The starting design was a 117-residue nanobody modelled against transcription initiation factor IIB from Acinetobacter.

Target: MSKKKDKYSNEEYTQVLKDCPECGSDYVHEDGNNEESAVTCGDCGFEVVTNNVAKSKNKWNKIERN

Starting nanobody: EVQLVESGGGLVQTGGSLRLSCTASGSLLSFKNLGWYRQVPGTQYELVAGIGSKGTTFYEDSVKGRFTISRDNAKNTLYLQMNSLKPEDTGMYYCAGSEGALSSRSWGQGTQVTVSS

Predicted structure:
Amino acid sequence: MSKKKDKYSNEEYTQVLKDCPECGSDYVHEDGNNEESAVTCGDCGFEVVTNNVAKSKNKWNKIERN
Amino acid sequence: EVQLVESGGGLVQTGGSLRLSCTASGSLLSFKNLGWYRQVPGTQYELVAGIGSKGTTFYEDSVKGRFTISRDNAKNTLYLQMNSLKPEDTGMYYCAGSEGALSSRSWGQGTQVTVSS
Repeated sequence: MSKKKDKYSNEEYTQVLKDCPECGSDYVHEDGNNEESAVTCGDCGFEVVTNNVAKSKNKWNKIERN
Repeated sequence: EVQLVESGGGLVQTGGSLRLSCTASGSLLSFKNLGWYRQVPGTQYELVAGIGSKGTTFYEDSVKGRFTISRDNAKNTLYLQMNSLKPEDTGMYYCAGSEGALSSRSWGQGTQVTVSS
């Protein structure tokens, strides 16, 4: 198969990224693809790396902010 | 530069426990994030758990509740406590980290974990 089938919705792929859970910065971006995806804080370097864009964003946004 | 070395892998039965260690040659404080990754034969590397420099943790869903990532900065060591191990956890485990955004990741050489039924 040329492309994998996954369980994630278009909404999950396009969700807005919350501020960094480590430093609070809003300088946050996703880069990569569905083989390797990273959501990274541009200020402190904290990142979540997974094998799916939607999954990386989900994990990033699910981290508790205090 | 700073090198990462994994240890603590081995053969265990289903339901068993292992504690993986990853020791840095320099200071772990130079890493803004650290993580454990694994490669199951025939698949891509996947995240197992990650930890930030201020202690924020996150886990792959399949290991949440069973694995605990932690770090001891005084010993320059990253840990992965693995409980309730399953055959599906079998793989080569790597520690990896980066010093900041856009910097290349440093990887260890890996330690084998084999979980038998």

With each chain numbered sequentially, the binder's CDR2 residues 53 to 56 cradled target Glu22 in backbone hydrogen bonds, while its Thr56 and Phe58 covered a hydrophobic patch of target Pro21, Phe46, Val48 and Ile63. CDR1 lay against target Gly45 and Glu47, and framework Glu60 and Asp61 formed salt bridges with target Lys55 and Lys59. All structures and binding effects here are computed estimates, plausible but never measured. Each mutant was made by editing the best binder so far, called the incumbent.

## Mutant 1: T56D+S98M

Thr56 touched the hydrophobic patch and hydrogen-bonded to target Glu22, while Ser98 in CDR3 grazed target Glu47. Here T56D+S98M sharply lowered predicted binding. No reliable pose emerged. A carboxylate beside the target's glutamate and nonpolar side chains was the likely problem, though neither edit was tested alone.

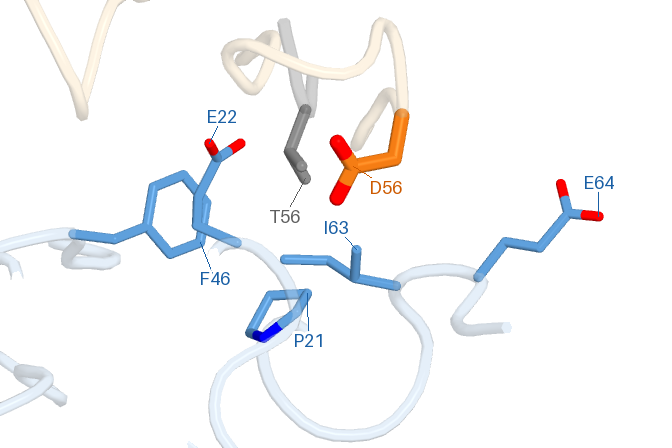
T56D near target Pro21, Glu22 and Phe46, with the old side chain gray, the new one orange and target residues blue. Throughout, dashed lines are the polar contacts of just the one model drawn; the description keeps to bonds found in a majority of the models.

## Mutant 2: K32W+F58M

Lys32 in CDR1 rested on target Gly45, and Phe58 on target Phe46, Val48 and Ile63. The variant's predicted affinity came out about even with the incumbent's. Trp32 found no lasting partner, while Met58 traded target Phe46 for Lys59, suggesting that a flexible hydrophobic side chain could stand in for the ring. Neither edit was kept.

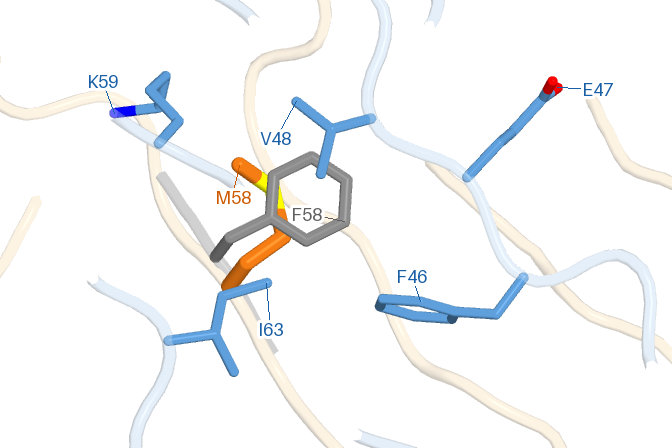
F58M among target Phe46, Val48, Lys59 and Ile63.

## Mutant 3: N33G+G52N

Asn33 hydrogen-bonded to the target's Gly45 backbone and touched its Glu47, while binder Gly52 skimmed target Glu22 and Phe46. This mutant was expected to bind far less avidly than the incumbent. It could not be placed with confidence, perhaps because it removed a CDR1 anchor while crowding CDR2.

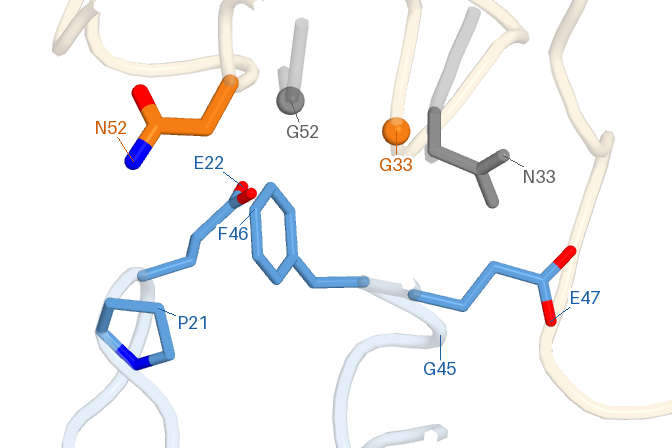
N33G+G52N near target Glu22, Gly45, Phe46 and Glu47.

## Mutant 4: K32W+S53N+S98Q

Lys32 touched target Gly45, Ser53 held target Glu22 through both backbone and hydroxyl, and Ser98 brushed target Glu47. Together the edits lowered predicted binding. The pose shifted: Gln98 reached the target's Gly45 backbone, Asn33 switched to that of target Cys44, and Trp32 sat idle. Target Glu22 lost hydrogen bonds from binder side chain 53 and Gly55, which may have outweighed the gains.

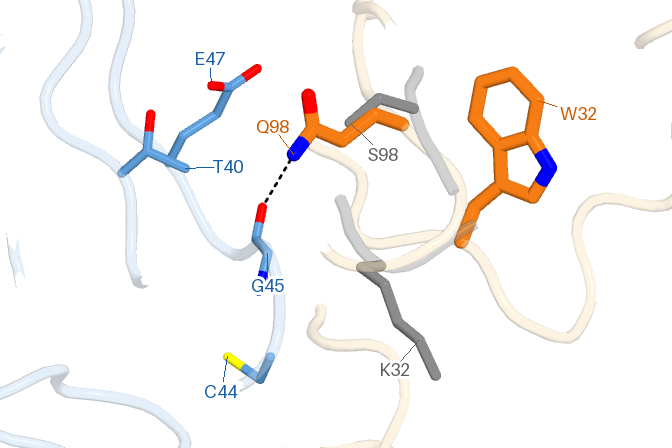
S98Q and K32W beside target Cys44, Gly45 and Glu47.

## Mutant 5: K32W+T56Y

Aromatic residues replaced Lys32, beside target Gly45, and Thr56, between target Glu22 and the hydrophobic patch. Modelled affinity fell far behind the incumbent's, and no dependable pose appeared. Since K32W had been tolerated in mutant 2, the bulky Tyr56 was the stronger suspect.

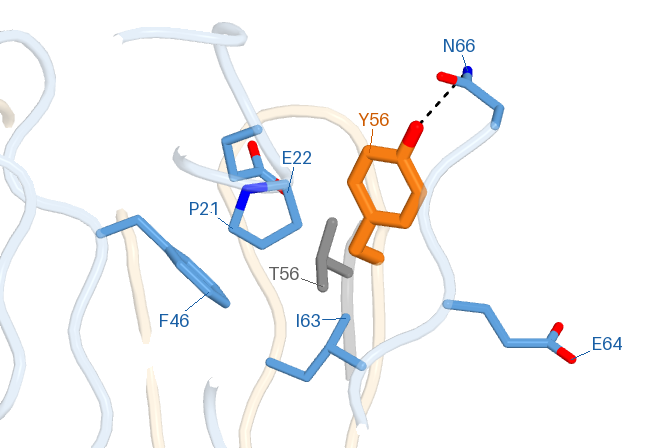
T56Y near target Pro21, Glu22, Phe46 and Ile63.

## Mutant 6: G52L+S53T

Gly52 lay lightly against target Glu22 and Phe46, and Ser53 hydrogen-bonded to that glutamate. The mutant was predicted to bind less avidly than the incumbent. Leu52 contacted target Pro21, Glu22 and Phe46, and Thr53 preserved serine's bonds, but the pose moved and binder Lys54 and Gly55 released the glutamate. The added bulk probably levered the loop away.

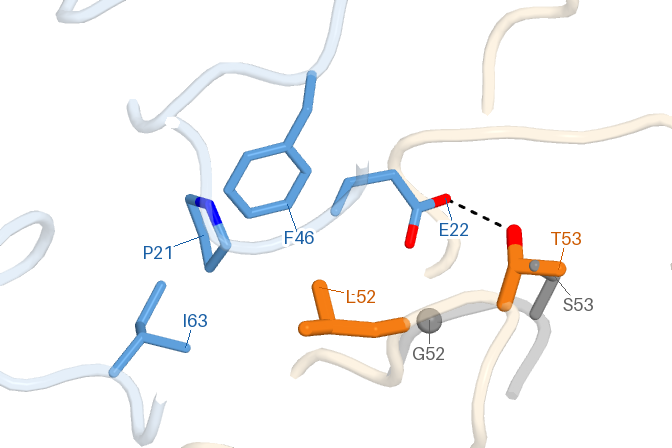
G52L+S53T near target Pro21, Glu22 and Phe46, with the old binder laid onto the new pose.

## Mutant 7: S53Y+K54Q+T56Y

Ser53, Lys54 and Thr56 all gripped target Glu22, with Thr56 also covering the patch. Here the edits greatly reduced computed binding. Their backbone bonds to the glutamate survived, but the hydroxyl bonds did not. Tyr56 hydrogen-bonded to the target's Pro21 backbone and left its Phe46, again suggesting a poor fit for a ring.

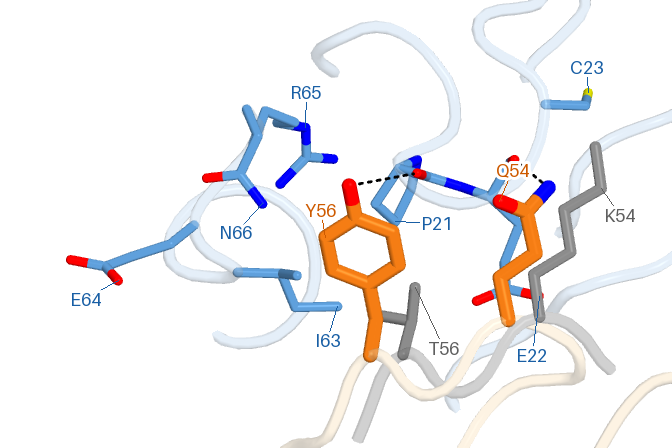
T56Y and K54Q beside target Pro21, Glu22, Cys23 and Ile63.

## Mutant 8: F58Y+G100Y+R105F

Phe58 sat on the patch. In CDR3, Gly100 hardly met target Gly45, and Arg105 only grazed target Glu47 and Val49. Predicted affinity came out roughly level with the incumbent's. Tyr58 added a hydrogen bond to the target's Glu47 backbone, Phe105 leaned on target Val49, and Tyr100 made no stable contact. The extra contacts brought no clear benefit, and the edits were dropped.

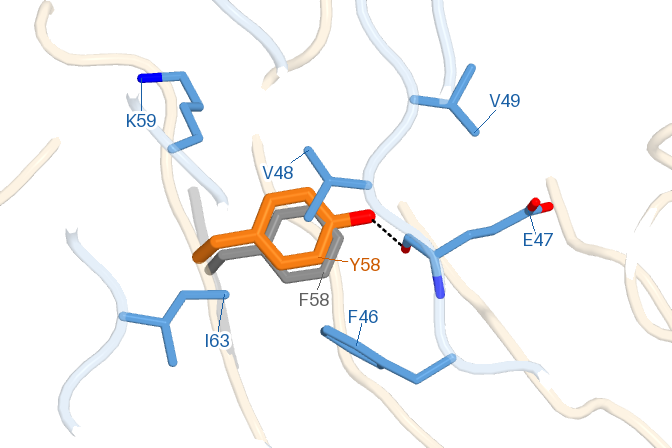
F58Y among target Phe46, Glu47, Val48 and Ile63.

## Mutant 9: G52D+S53D+G55N

Gly52 bordered target Glu22, to which Ser53 and Gly55 hydrogen-bonded. This mutant was expected to bind much more weakly than the incumbent. No trustworthy pose resulted, plausibly because two aspartates repelled the glutamate. Losing both glycines may also have strained the turn.

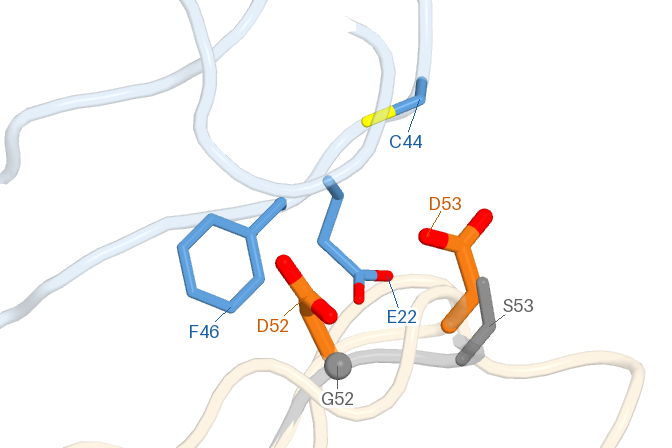
G52D and S53D near target Glu22, Cys44 and Phe46, with the variant laid onto the earlier pose.

## Mutant 10: S53A+Y59F

Ser53 offered its hydroxyl to target Glu22, and Tyr59 bonded through its backbone to target Lys59. Here S53A+Y59F raised predicted binding, giving a new incumbent. Both positions kept their backbone bonds, and binder Tyr37 and Arg105 settled against target Val49. The serine hydroxyl was apparently dispensable, although the contacts did not reveal which edit helped.

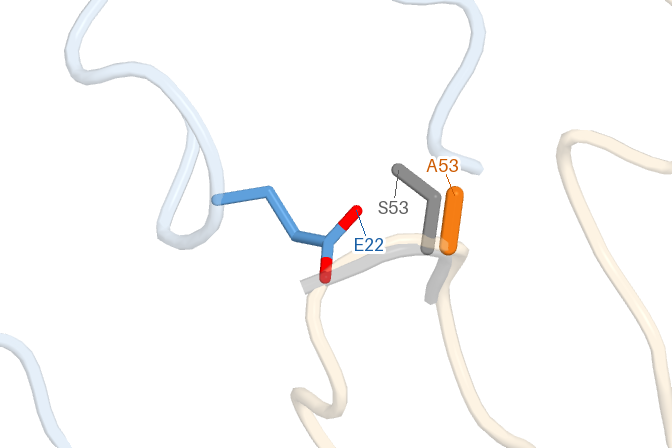
S53A beside target Glu22.

## Mutant 11: L29S+T56L

Leu29 in CDR1 had no persistent target contact, while Thr56 still touched the patch and target Glu22. Computed affinity trailed the new incumbent's by a wide margin. Leu56 retained everything but the hydroxyl bond, while binder Asn33 and Tyr37 lost contacts along the target strand carrying Phe46, Glu47 and Val49. Leu29 may have supported CDR1 from within, but the edits were not separated.

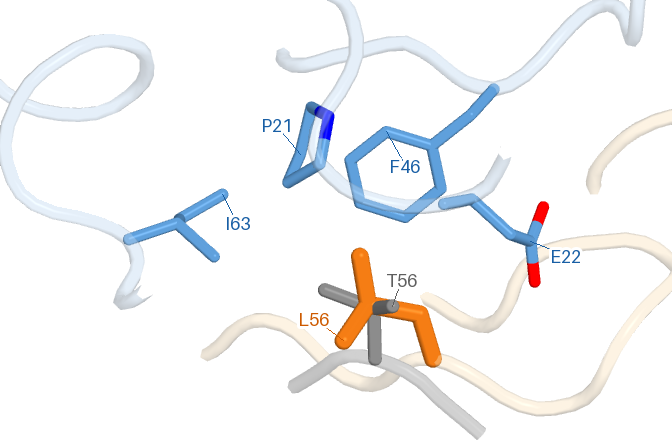
T56L against target Pro21, Glu22, Phe46 and Ile63.

## Mutant 12: K54M+G55S+T56L

Lys54, Gly55 and Thr56 each gave target Glu22 a backbone hydrogen bond. The mutant was predicted to bind far less avidly than the incumbent. Those bonds persisted and Met54 reached target Cys23, but the same strand contacts vanished as in mutant 11. Possibly the turn needed glycine, or Leu56 crowded binder Phe58.

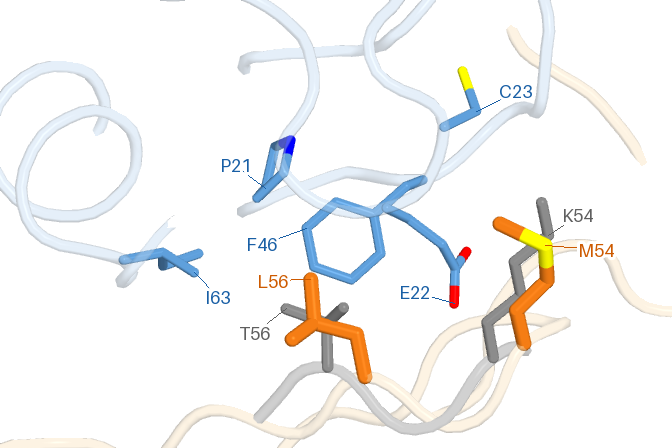
T56L and K54M near target Pro21, Glu22, Cys23 and Phe46.

## Mutant 13: T56L+F58V

Thr56 and Phe58 shared the patch, both touching target Phe46 and Ile63. This pair improved modelled binding and joined the incumbent. Both new residues touched target Phe46 but left Ile63, and framework Gln44 and Tyr45 reached target Glu35 and Glu36. The strand contacts disappeared again, so their loss alone could not explain mutants 11 and 12. Shrinking residue 58 may have made room for leucine, though those mutants also carried other edits.

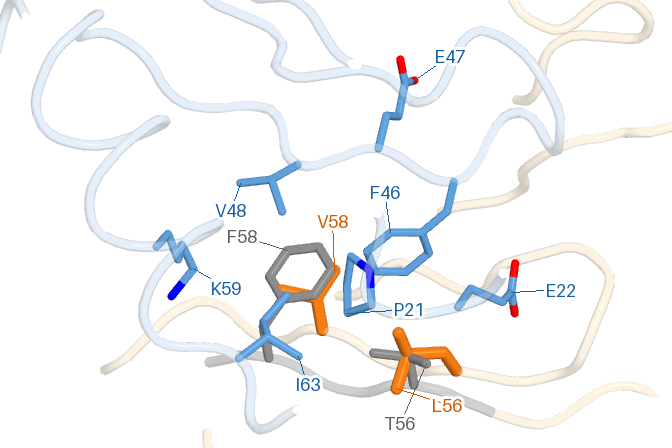
T56L+F58V among target Pro21, Glu22, Phe46 and Lys59.

## Mutant 14: K54M+S98K+L102Y

Lys54 lay against target Glu22, Ser98 had no regular partner, and Leu102 in CDR3 touched target His29. Predicted affinity came out ahead of the incumbent's, and all three edits were kept. Met54 preserved lysine's contacts, Lys98 formed a salt bridge with target Glu47, and Tyr102 rested on target Thr40 and Gly42. Charge pairing plausibly contributed, but no edit was isolated.

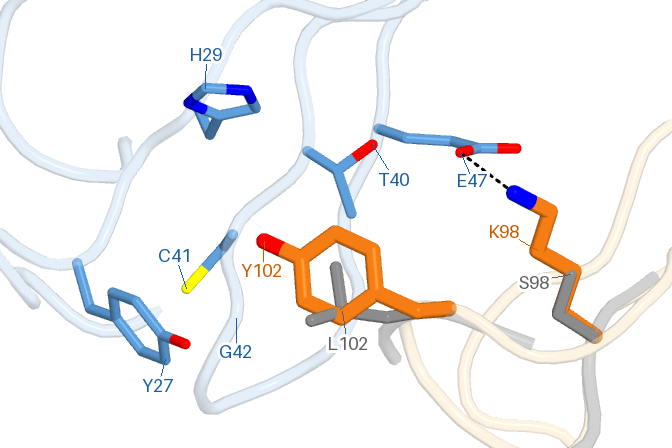
L102Y and S98K near target His29, Thr40, Gly42 and Glu47.

## Mutant 15: N33S+L56V

Asn33 bonded to the target's Gly45 backbone, and Leu56 touched target Pro21, Glu22 and Phe46. The mutant was expected to bind less tightly than the incumbent. Ser33 bonded to the target's Glu47 backbone instead, and Val56 kept leucine's partners. Despite gains elsewhere, binder Leu47, Val58 and Tyr102 lost target Val49, Phe46 and Thr40 respectively, so the shorter side chains may have loosened the wider fit.

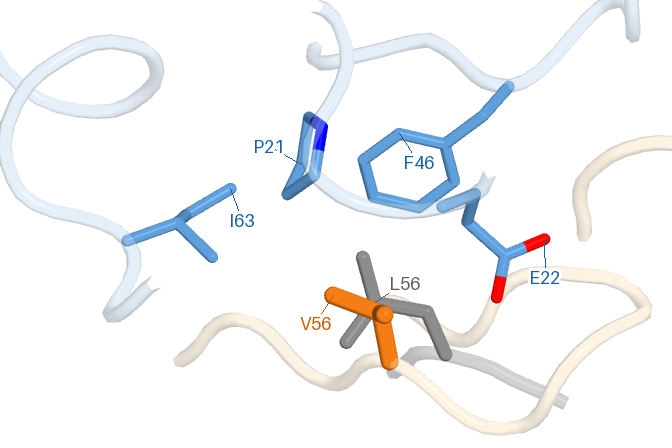
L56V beside target Pro21, Glu22 and Phe46.

## Mutant 16: L56F+R105F

Leu56 occupied the patch, and Arg105 by now formed salt bridges with target Glu36 and Glu47. Here the edits cut predicted binding steeply, leaving no credible pose. A ring at 56 was probably too large, and Phe105, tolerated in mutant 8, now meant giving up charge pairs.

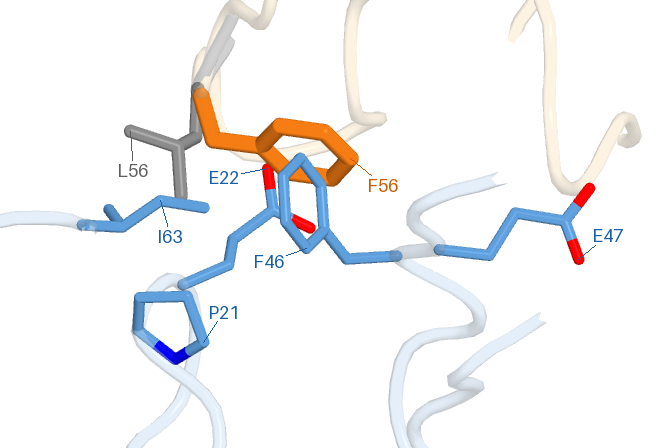
L56F near target Pro21, Glu22 and Phe46, with the variant laid onto the earlier pose.

## What the predictions favored

The best design was mutant 14, carrying S53A+K54M+T56L+F58V+Y59F+S98K+L102Y. Its interface was confidently modelled, and it was predicted to bind far better than the start.

Final nanobody: EVQLVESGGGLVQTGGSLRLSCTASGSLLSFKNLGWYRQVPGTQYELVAGIGAMGLTVFEDSVKGRFTISRDNAKNTLYLQMNSLKPEDTGMYYCAGKEGAYSSRSWGQGTQVTVSS

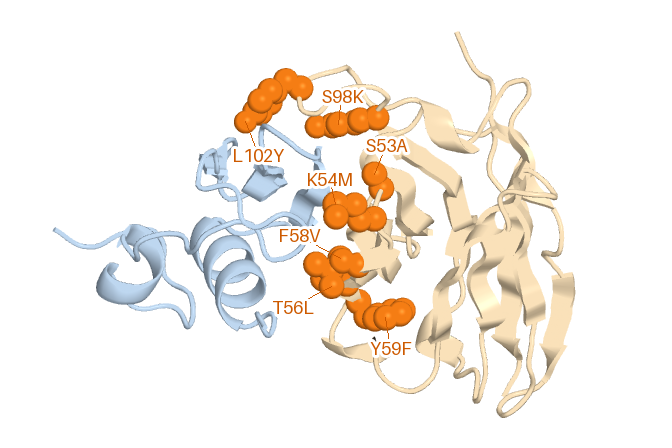
The final complex, with the target pale blue, the binder pale orange and side chains changed from the start as orange spheres.

The predictions favored a CDR2 whose backbone at 53 to 56 wrapped target Glu22, with glycines at 52 and 55 and a small residue at 53. Over the hydrophobic patch, binder positions 56 and 58 seemed best chosen together: leucine with valine did best, whereas both mutants pairing Leu56 with Phe58 fared badly.

Around that core, the favored binder kept Asn33 on the target's Gly45 backbone, laid Tyr102 over target Thr40 and Gly42, and matched charges. Its Lys98 and Arg105 faced the target's acidic Glu47 and Glu36, and its Glu60 and Asp61 faced target Lys55 and Lys59. Although every edit was tried in combination, the predictions argued against acidic side chains near target Glu22, aromatic rings at binder position 56, replacing the glycines at 52 and 55, and shortening Asn33.